Interviewer: Which surface of the target does the binder cover?

Designer: Mainly the end of the last helix, the loop after it and part of a neighbouring helix. The target is a carboxymuconolactone decarboxylase-like domain-containing protein from Agaricomycetes, and the binder is a nanobody. All structures and binding changes here are computed, not measured.

Interviewer: The target sequence is: MSEQRPNERAHKELYDAGMVMRRKVMGDAYVDNQLKQGASDFMRPMQELATGAAWGTIWTRPGLELKQRSLIVIALLASQGKEAELKGHIRGAVNNGASEVEIRETLLHVASYCGAPSGMWSFRVADEAIRKLKEEGLLPA

The starting nanobody, numbered sequentially rather than by an antibody scheme, is: QVQLVESGGGLVQAGGSLRLSCAASGFTIENKNAAWYRQAPGKEREWVAAIAPSGDVTKYADSVKGRFTISRDNAKNTVYLQMNSLKPEDTAVYYCYVAADKKYWGQGTQVTVSA

Structure prediction before any mutation:
């Protein structure tokens, strides 16, 4: 939080709206853990930007269901090889009502358009994340 | 020491309601997912419903969606399953489940729905 940043009220409004959406999609426990891991002074501006910008200005828009937005994000993260973020957003997609089948079909599109090695990698990441969700009881075995 | 204890099961006629409770002791469920499973005689245990730590995310098997409601009271360290519009096919032993440092299962509570 910068004491001299211009437009501080607007930044707070975006942050507050973003945090509501972030918690709705990713779940309170996940978000609390992410905030704890990113609590350093170095990390704090990035945490504020992610919450205010993506979560506050894009995820809050009408025109796509939250599940659809989550599946899009999964495809983007998979194609870019962002493992930690992909695991997190698979959980978010499940929170938004995505089935294991819908996640699988999304990643098959990634494999088709981005190449089999990317597809195989993303399947292994997703398989692990889905297995953990099943172990946690959030998905049927 | 560490356990989940289900209660609230019983015999009820079709169309009736029951409320199951699952009290945890020896550990805190506040930051854990919780789920209900059931097992009918001669069948495999099946997932019924799940709830995230804050209670804001709930999930249900298609066979119970719209009839069952899972909830939690973190202050009481307890998870609930409200079962409405019960059918004979809901007859089963219902188990509470929490994955923490280990996978914890309750002892189960019998629900019998007569025609």
């Amino acid at each position: 939080m910068s004491e001299q940043r211009p437009n501080e009220r607007a930044h707070k409004e975006l942050y507050d709206a973003g945090m509501v959406m972030r918690r709705k999609v990713m779940g309170d426990a996940y978000v609390d853990n992410q905030l704890k891991q990113g609590a350093s002074d170095f990390m704090r501006p990035m945490q504020e930007l992610a919450t205010g910008a993506a979560w506050g200005t894009i995820w809050t828009r009408p025109g796509l269901e939250l599940k659809q937005r989550s599946l899009i994000v999964i495809a983007l993260l998979a194609s870019q090889g962002k493992e930690a973020e992909l695991k997190g957003h698979i959980r978010g997609a499940v929170n938004n009502g995505a089935s294991e089948v819908e996640i699988r079909e999304t990643l098959l599109h990634v494999a088709s358009y981005c190449g089999a090695p990317s597809g195989m990698w993303s399947f292994r990441v997703a398989d692990e994340a889905i297995r953990k969700l099943k172990e946690e009881g959030l998905l049927p075995a | 020491q560490v356990q989940l204890v289900e209660s609230g099961g019983g015999l009820v006629q079709a169309g009736g309601s029951l409320r199951l409770s699952c009290a945890a002791s020896g550990f805190t469920i506040e930051n854990k997912n919780a789920a209900w499973y059931r097992q009918a005689p001669g069948k495999e245990r099946e997932w019924v419903a799940a709830i995230a730590p804050s209670g804001d995310v709930t999930k249900y098997a298609d066979s119970v969606k719209g009839r069952f409601t899972i909830s939690r009271d973190n202050a009481k360290n307890t998870v609930y399953l409200q079962m409405n519009s019960l059918k004979p096919e809901d007859t089963a032993v219902y188990y509470c489940y929490v994955a923490a440092d280990k996978k914890y299962w309750g002892q189960g509570t019998q629900v019998t729905v007569s025609a």

Does it gain or lose affinity with N33Y and V57H?

Designer: It is predicted to lose a great deal. Asn33, in the binder's CDR1 loop, starts out hydrogen-bonded to target Glu136 and against Leu138, while Val57 in CDR2 touches target Asn95. The variant has no reliable placement. Either bulky ring could be responsible, and the starting design stays.

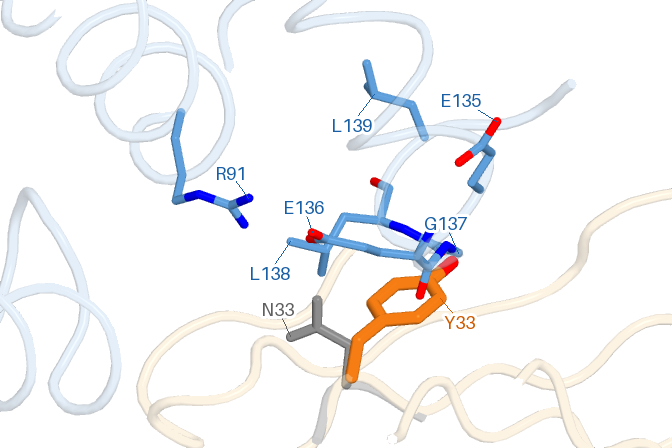
N33Y overlaid on the earlier pose, with the old side chain gray, the new one orange and target residues, including Glu136 and Leu138, blue. These views use one predicted model apiece and draw its polar contacts as dashes; the discussion ignores those that don't recur across predictions.

Interviewer: What is the expected outcome of A52H with K59M?

Designer: Likely much improved binding. In CDR2, Ala52 has no steady contact, whereas His52 hydrogen-bonds to target Asn95 and rests against Leu138. Binder Met59 gives up lysine's hydrogen bond to the target's Val94 backbone, but still touches Val94 and Leu138 and adds Asn95. Binder Asp56 also gains a bond to the backbone of target Asp28. Longer polar reach and nonpolar packing may both help. Both mutations are carried forward in the best design so far.

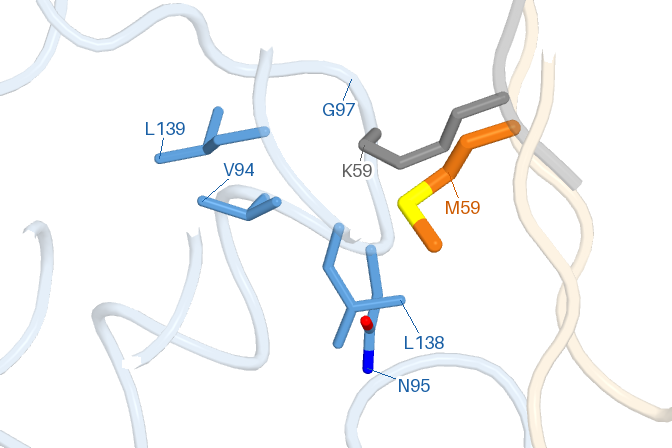
K59M beside target Val94, Asn95 and Leu138.

Interviewer: How does adding A35P affect binding?

Designer: Very negatively, by prediction. Binder Ala35 sits against target Gly137, and with proline no convincing complex emerges. Proline lacks a backbone amide hydrogen and may distort the strand supporting this contact.

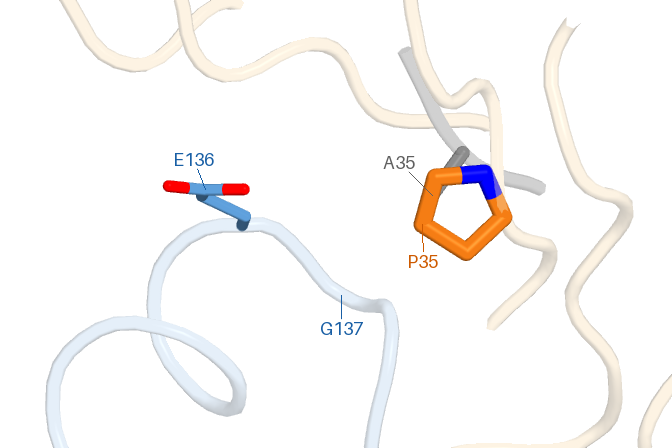
A35P beside target Glu136 and Gly137.

Interviewer: Is A35V a gain, a loss or neutral?

Designer: A predicted loss, though a milder one. Valine still touches target Gly137, but binder Tyr97 no longer does. Glycine allows a very close approach, which a branched side chain probably hinders.

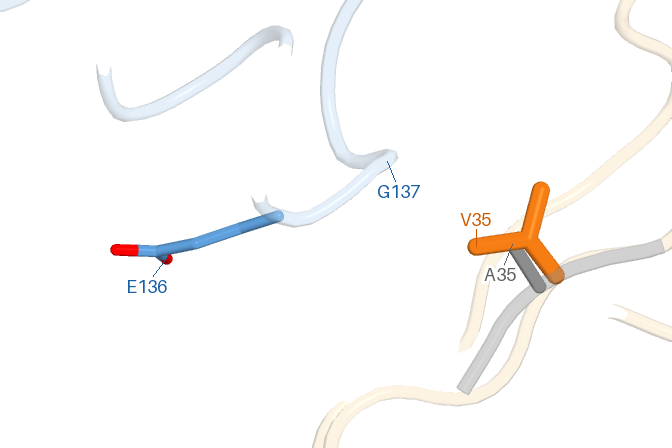
A35V with target Glu136 and Gly137.

Interviewer: Does H52I lose affinity, keep it or gain it?

Designer: It loses affinity in the model. Isoleucine cannot make histidine's hydrogen bond and only grazes target Asn95 and Leu138. Binder Asp56 also lets go of target Asp28, suggesting that His52 helps position CDR2.

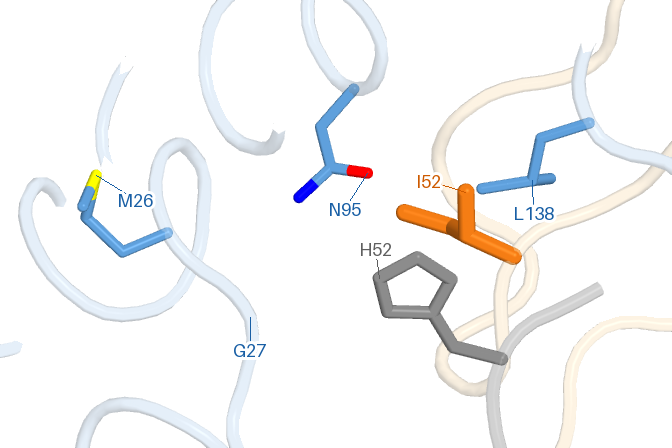
H52I near target Asn95 and Leu138.

Interviewer: Which way does affinity move with A35G and D56P?

Designer: Sharply down, as computed, with no dependable binding arrangement. Glycine removes the methyl group touching target Gly137, and proline replaces the CDR2 residue bonded to target Asp28. Both also alter backbone flexibility, and their effects cannot be separated.

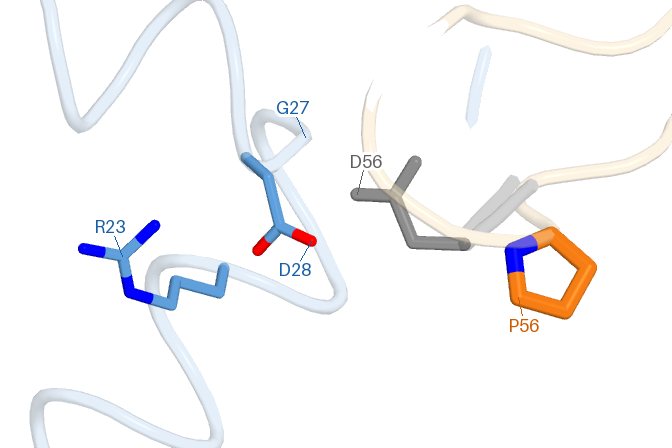
D56P overlaid on the earlier pose, near target Gly27 and Asp28.

Interviewer: What should we expect from A50L with M59L?

Designer: Binding is likely to be badly impaired. Binder Ala50 and Met59 both touch target Leu138, and the variant cannot be placed with confidence. Leucine might crowd position 50, or fit position 59 less well than flexible methionine.

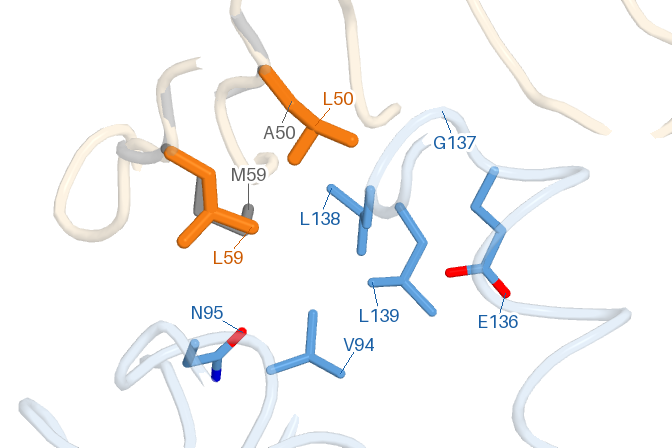
A50L and M59L overlaid on the earlier pose, near target Val94, Asn95 and Leu138.

Interviewer: What is the impact of N33K with K103N?

Designer: Strongly negative, the prediction says. Binder Asn33 bonds to target Glu136, and Lys103 in CDR3 lies against target Glu135. A new lysine near a glutamate might seem attractive, but this design also removes one, and no clear complex remains to show which change matters.

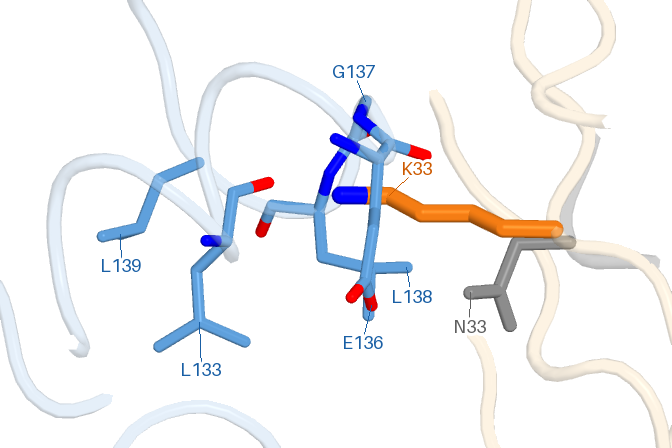
N33K overlaid on the earlier pose, near target Glu136 and Leu138.

Interviewer: How would you label H52T with K103Y?

Designer: A large predicted loss, with the binder's position unresolved. Threonine may be too short to reach target Asn95 as histidine does, and tyrosine removes the positive charge beside target Glu135.

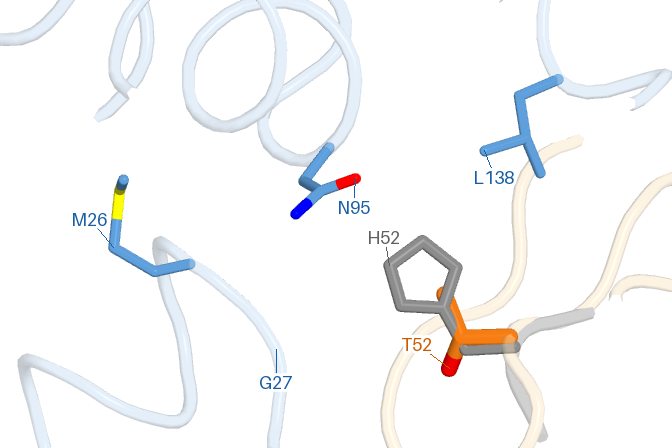
H52T overlaid on the earlier pose, near target Asn95 and Leu138.

Interviewer: Is affinity lost, preserved or gained with M59G and Y97N?

Designer: Much of it is expected to be lost, and no trustworthy fit appears. Glycine removes methionine's packing against target Val94, Asn95 and Leu138. Asparagine replaces the CDR3 tyrosine that bonds to the backbone of target Glu135 and touches Gly137. Either could leave a gap.

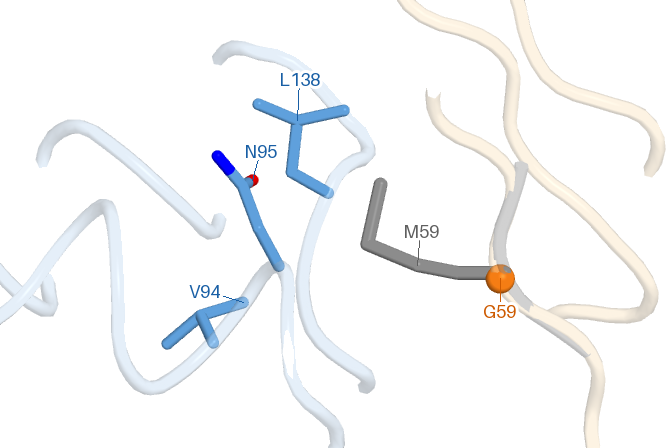
M59G overlaid on the earlier pose, near target Val94, Asn95 and Leu138.

Interviewer: Does Y97H alone gain or lose affinity?

Designer: It loses heavily in the model and finds no settled position. Histidine is aromatic and can hydrogen-bond, but it probably cannot span the distance to the target's Glu135 backbone as tyrosine does.

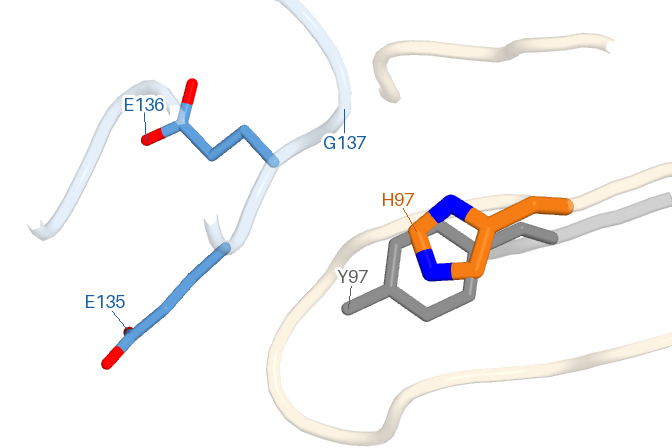
Y97H beside target Glu135, Glu136 and Gly137.

Interviewer: And the expected result of D56Q together with Y97H?

Designer: Likely far weaker binding than the best design so far, again without a credible complex. The residues bonded to target Asp28 and Glu135 both change. Y97H suffices for such a drop, so all we learn is that glutamine does not rescue it.

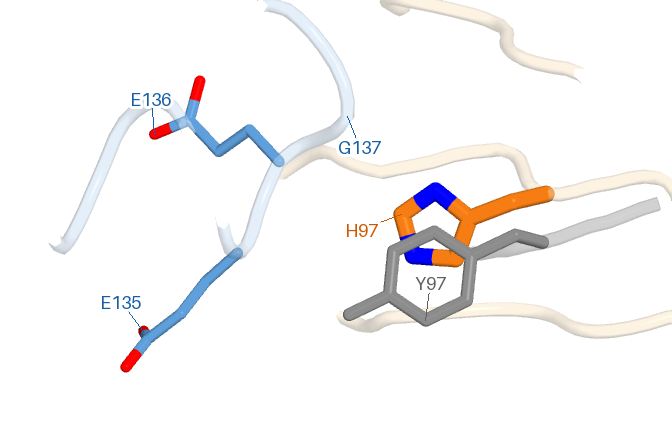
Y97H with target Glu135 through Gly137.

Interviewer: How would you describe the effect of K103N by itself?

Designer: Very negative, as modelled, leaving the placement uncertain. Lysine's long, positive side chain plausibly suits target Glu135, although the contact seen is packing, not a salt bridge. This mutation could account for the earlier result with N33K.

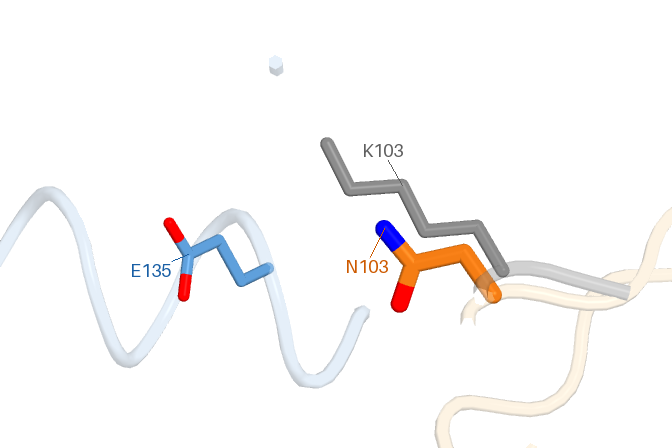
K103N beside target Glu135.

Interviewer: Gain, loss or neutral for D56S?

Designer: Neutral, by prediction. Binder Asp56 bonds to the backbone of target Asp28 but brings two negative charges together. Serine still hydrogen-bonds to that residue, shedding both the repulsion and the packing, which may cancel out. Aspartate stays.

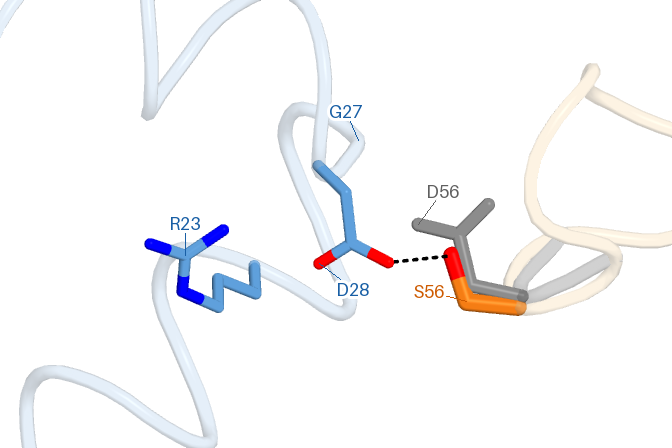
D56S near target Arg23, Gly27 and Asp28.

Interviewer: Does Y97L lose affinity, hold it or gain it?

Designer: It is expected to lose much of it, and where the binder sits becomes unclear. Leucine offers nonpolar bulk, but neither tyrosine's flat ring against target Glu135 and Gly137 nor its hydroxyl for the Glu135 backbone. Taken with Y97H, this suggests that the position needs both reach and a hydrogen-bonding tip.

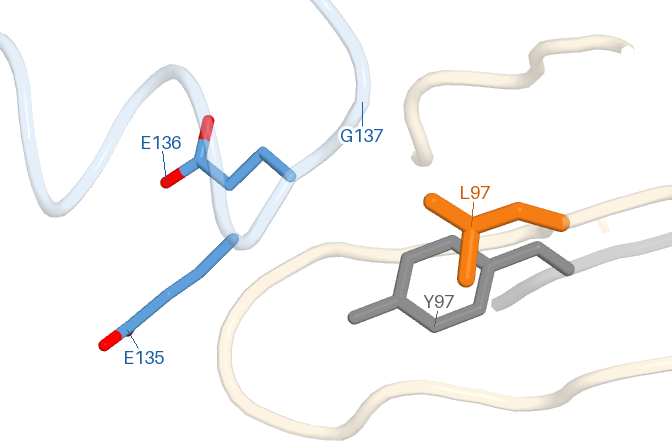
Y97L beside target Glu135, Glu136 and Gly137.

Interviewer: Does affinity rise or fall with V57H alone?

Designer: Neither; predicted affinity holds about level. Histidine keeps valine's contact with target Asn95, and also touches Lys24 and bonds to its backbone. However, binder Met59 loses contact with target Val94, perhaps offsetting that. The mutation is not kept.

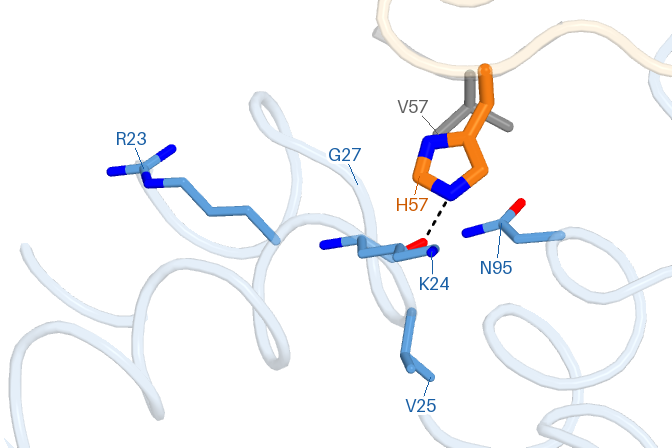
V57H near target Lys24 and Asn95.

Interviewer: What outcome is expected for N33F?

Designer: Binding is computed to weaken steeply, with no well-defined complex. Phenylalanine cannot make asparagine's bond to target Glu136 and may be too large beside Leu138. With V57H tolerated, this points to N33Y in their earlier pairing, though that design has a different background.

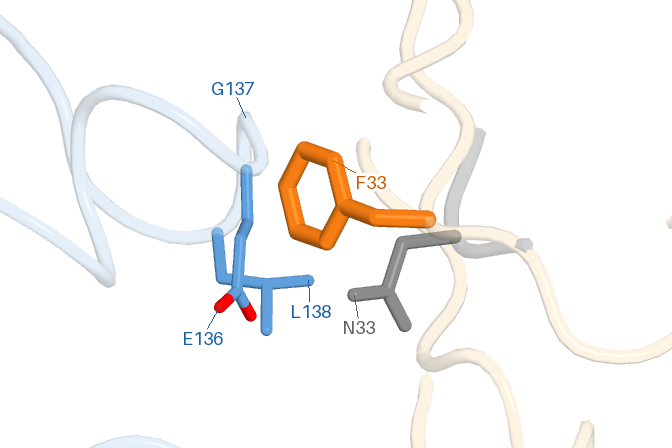
N33F overlaid on the earlier pose, near target Glu136 and Leu138.

Interviewer: How would you describe the impact of V57I on binding?

Designer: Positive, according to the prediction, so the mutation is kept. Isoleucine lies against target Asn95 just as valine does. Its extra carbon may fit more snugly, but the contacts do not explain the gain.

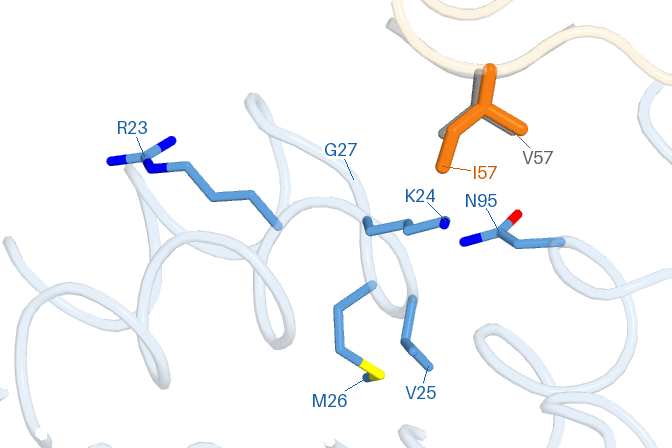
V57I near target Lys24, Val25 and Asn95.

Interviewer: Which design is best overall?

Designer: The one carrying A52H, V57I and K59M. It is predicted to bind far better than the start, with moderate confidence in its interface. In that model, binder Ser54 also bonds to target Asp28, while binder Asn33 only touches target Leu138 and binder Lys103 shows no steady contact.

Its sequence is: QVQLVESGGGLVQAGGSLRLSCAASGFTIENKNAAWYRQAPGKEREWVAAIHPSGDITMYADSVKGRFTISRDNAKNTVYLQMNSLKPEDTAVYYCYVAADKKYWGQGTQVTVSA

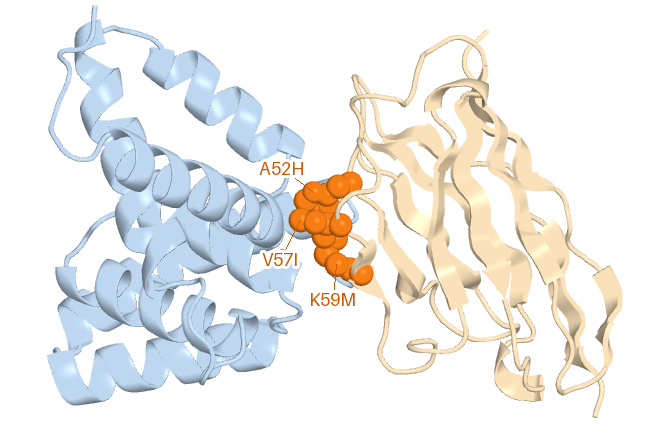
The final complex, with the target pale blue, the binder pale orange and the side chains changed from the start as orange spheres.

Interviewer: What does this target want from a binder?

Designer: The predictions favor a close fit around the target's Glu135 to Pro140. Binder Tyr97 and framework Trp47 supply aromatic packing and hydrogen bonds to the target backbone there, although Trp47 is never varied. Alanine suits binder position 35 and possibly 50, compact asparagine suits 33, and lysine suits 103.

Around target Val94 and Asn95, they favor a hydrogen-bonding histidine at binder position 52, with nonpolar Ile57 and Met59. Facing target Asp28, either aspartate or serine serves at 56. They argue against proline or branching at 35, a bulky ring at 33, shorter side chains at 97, isoleucine at 52 and asparagine at 103.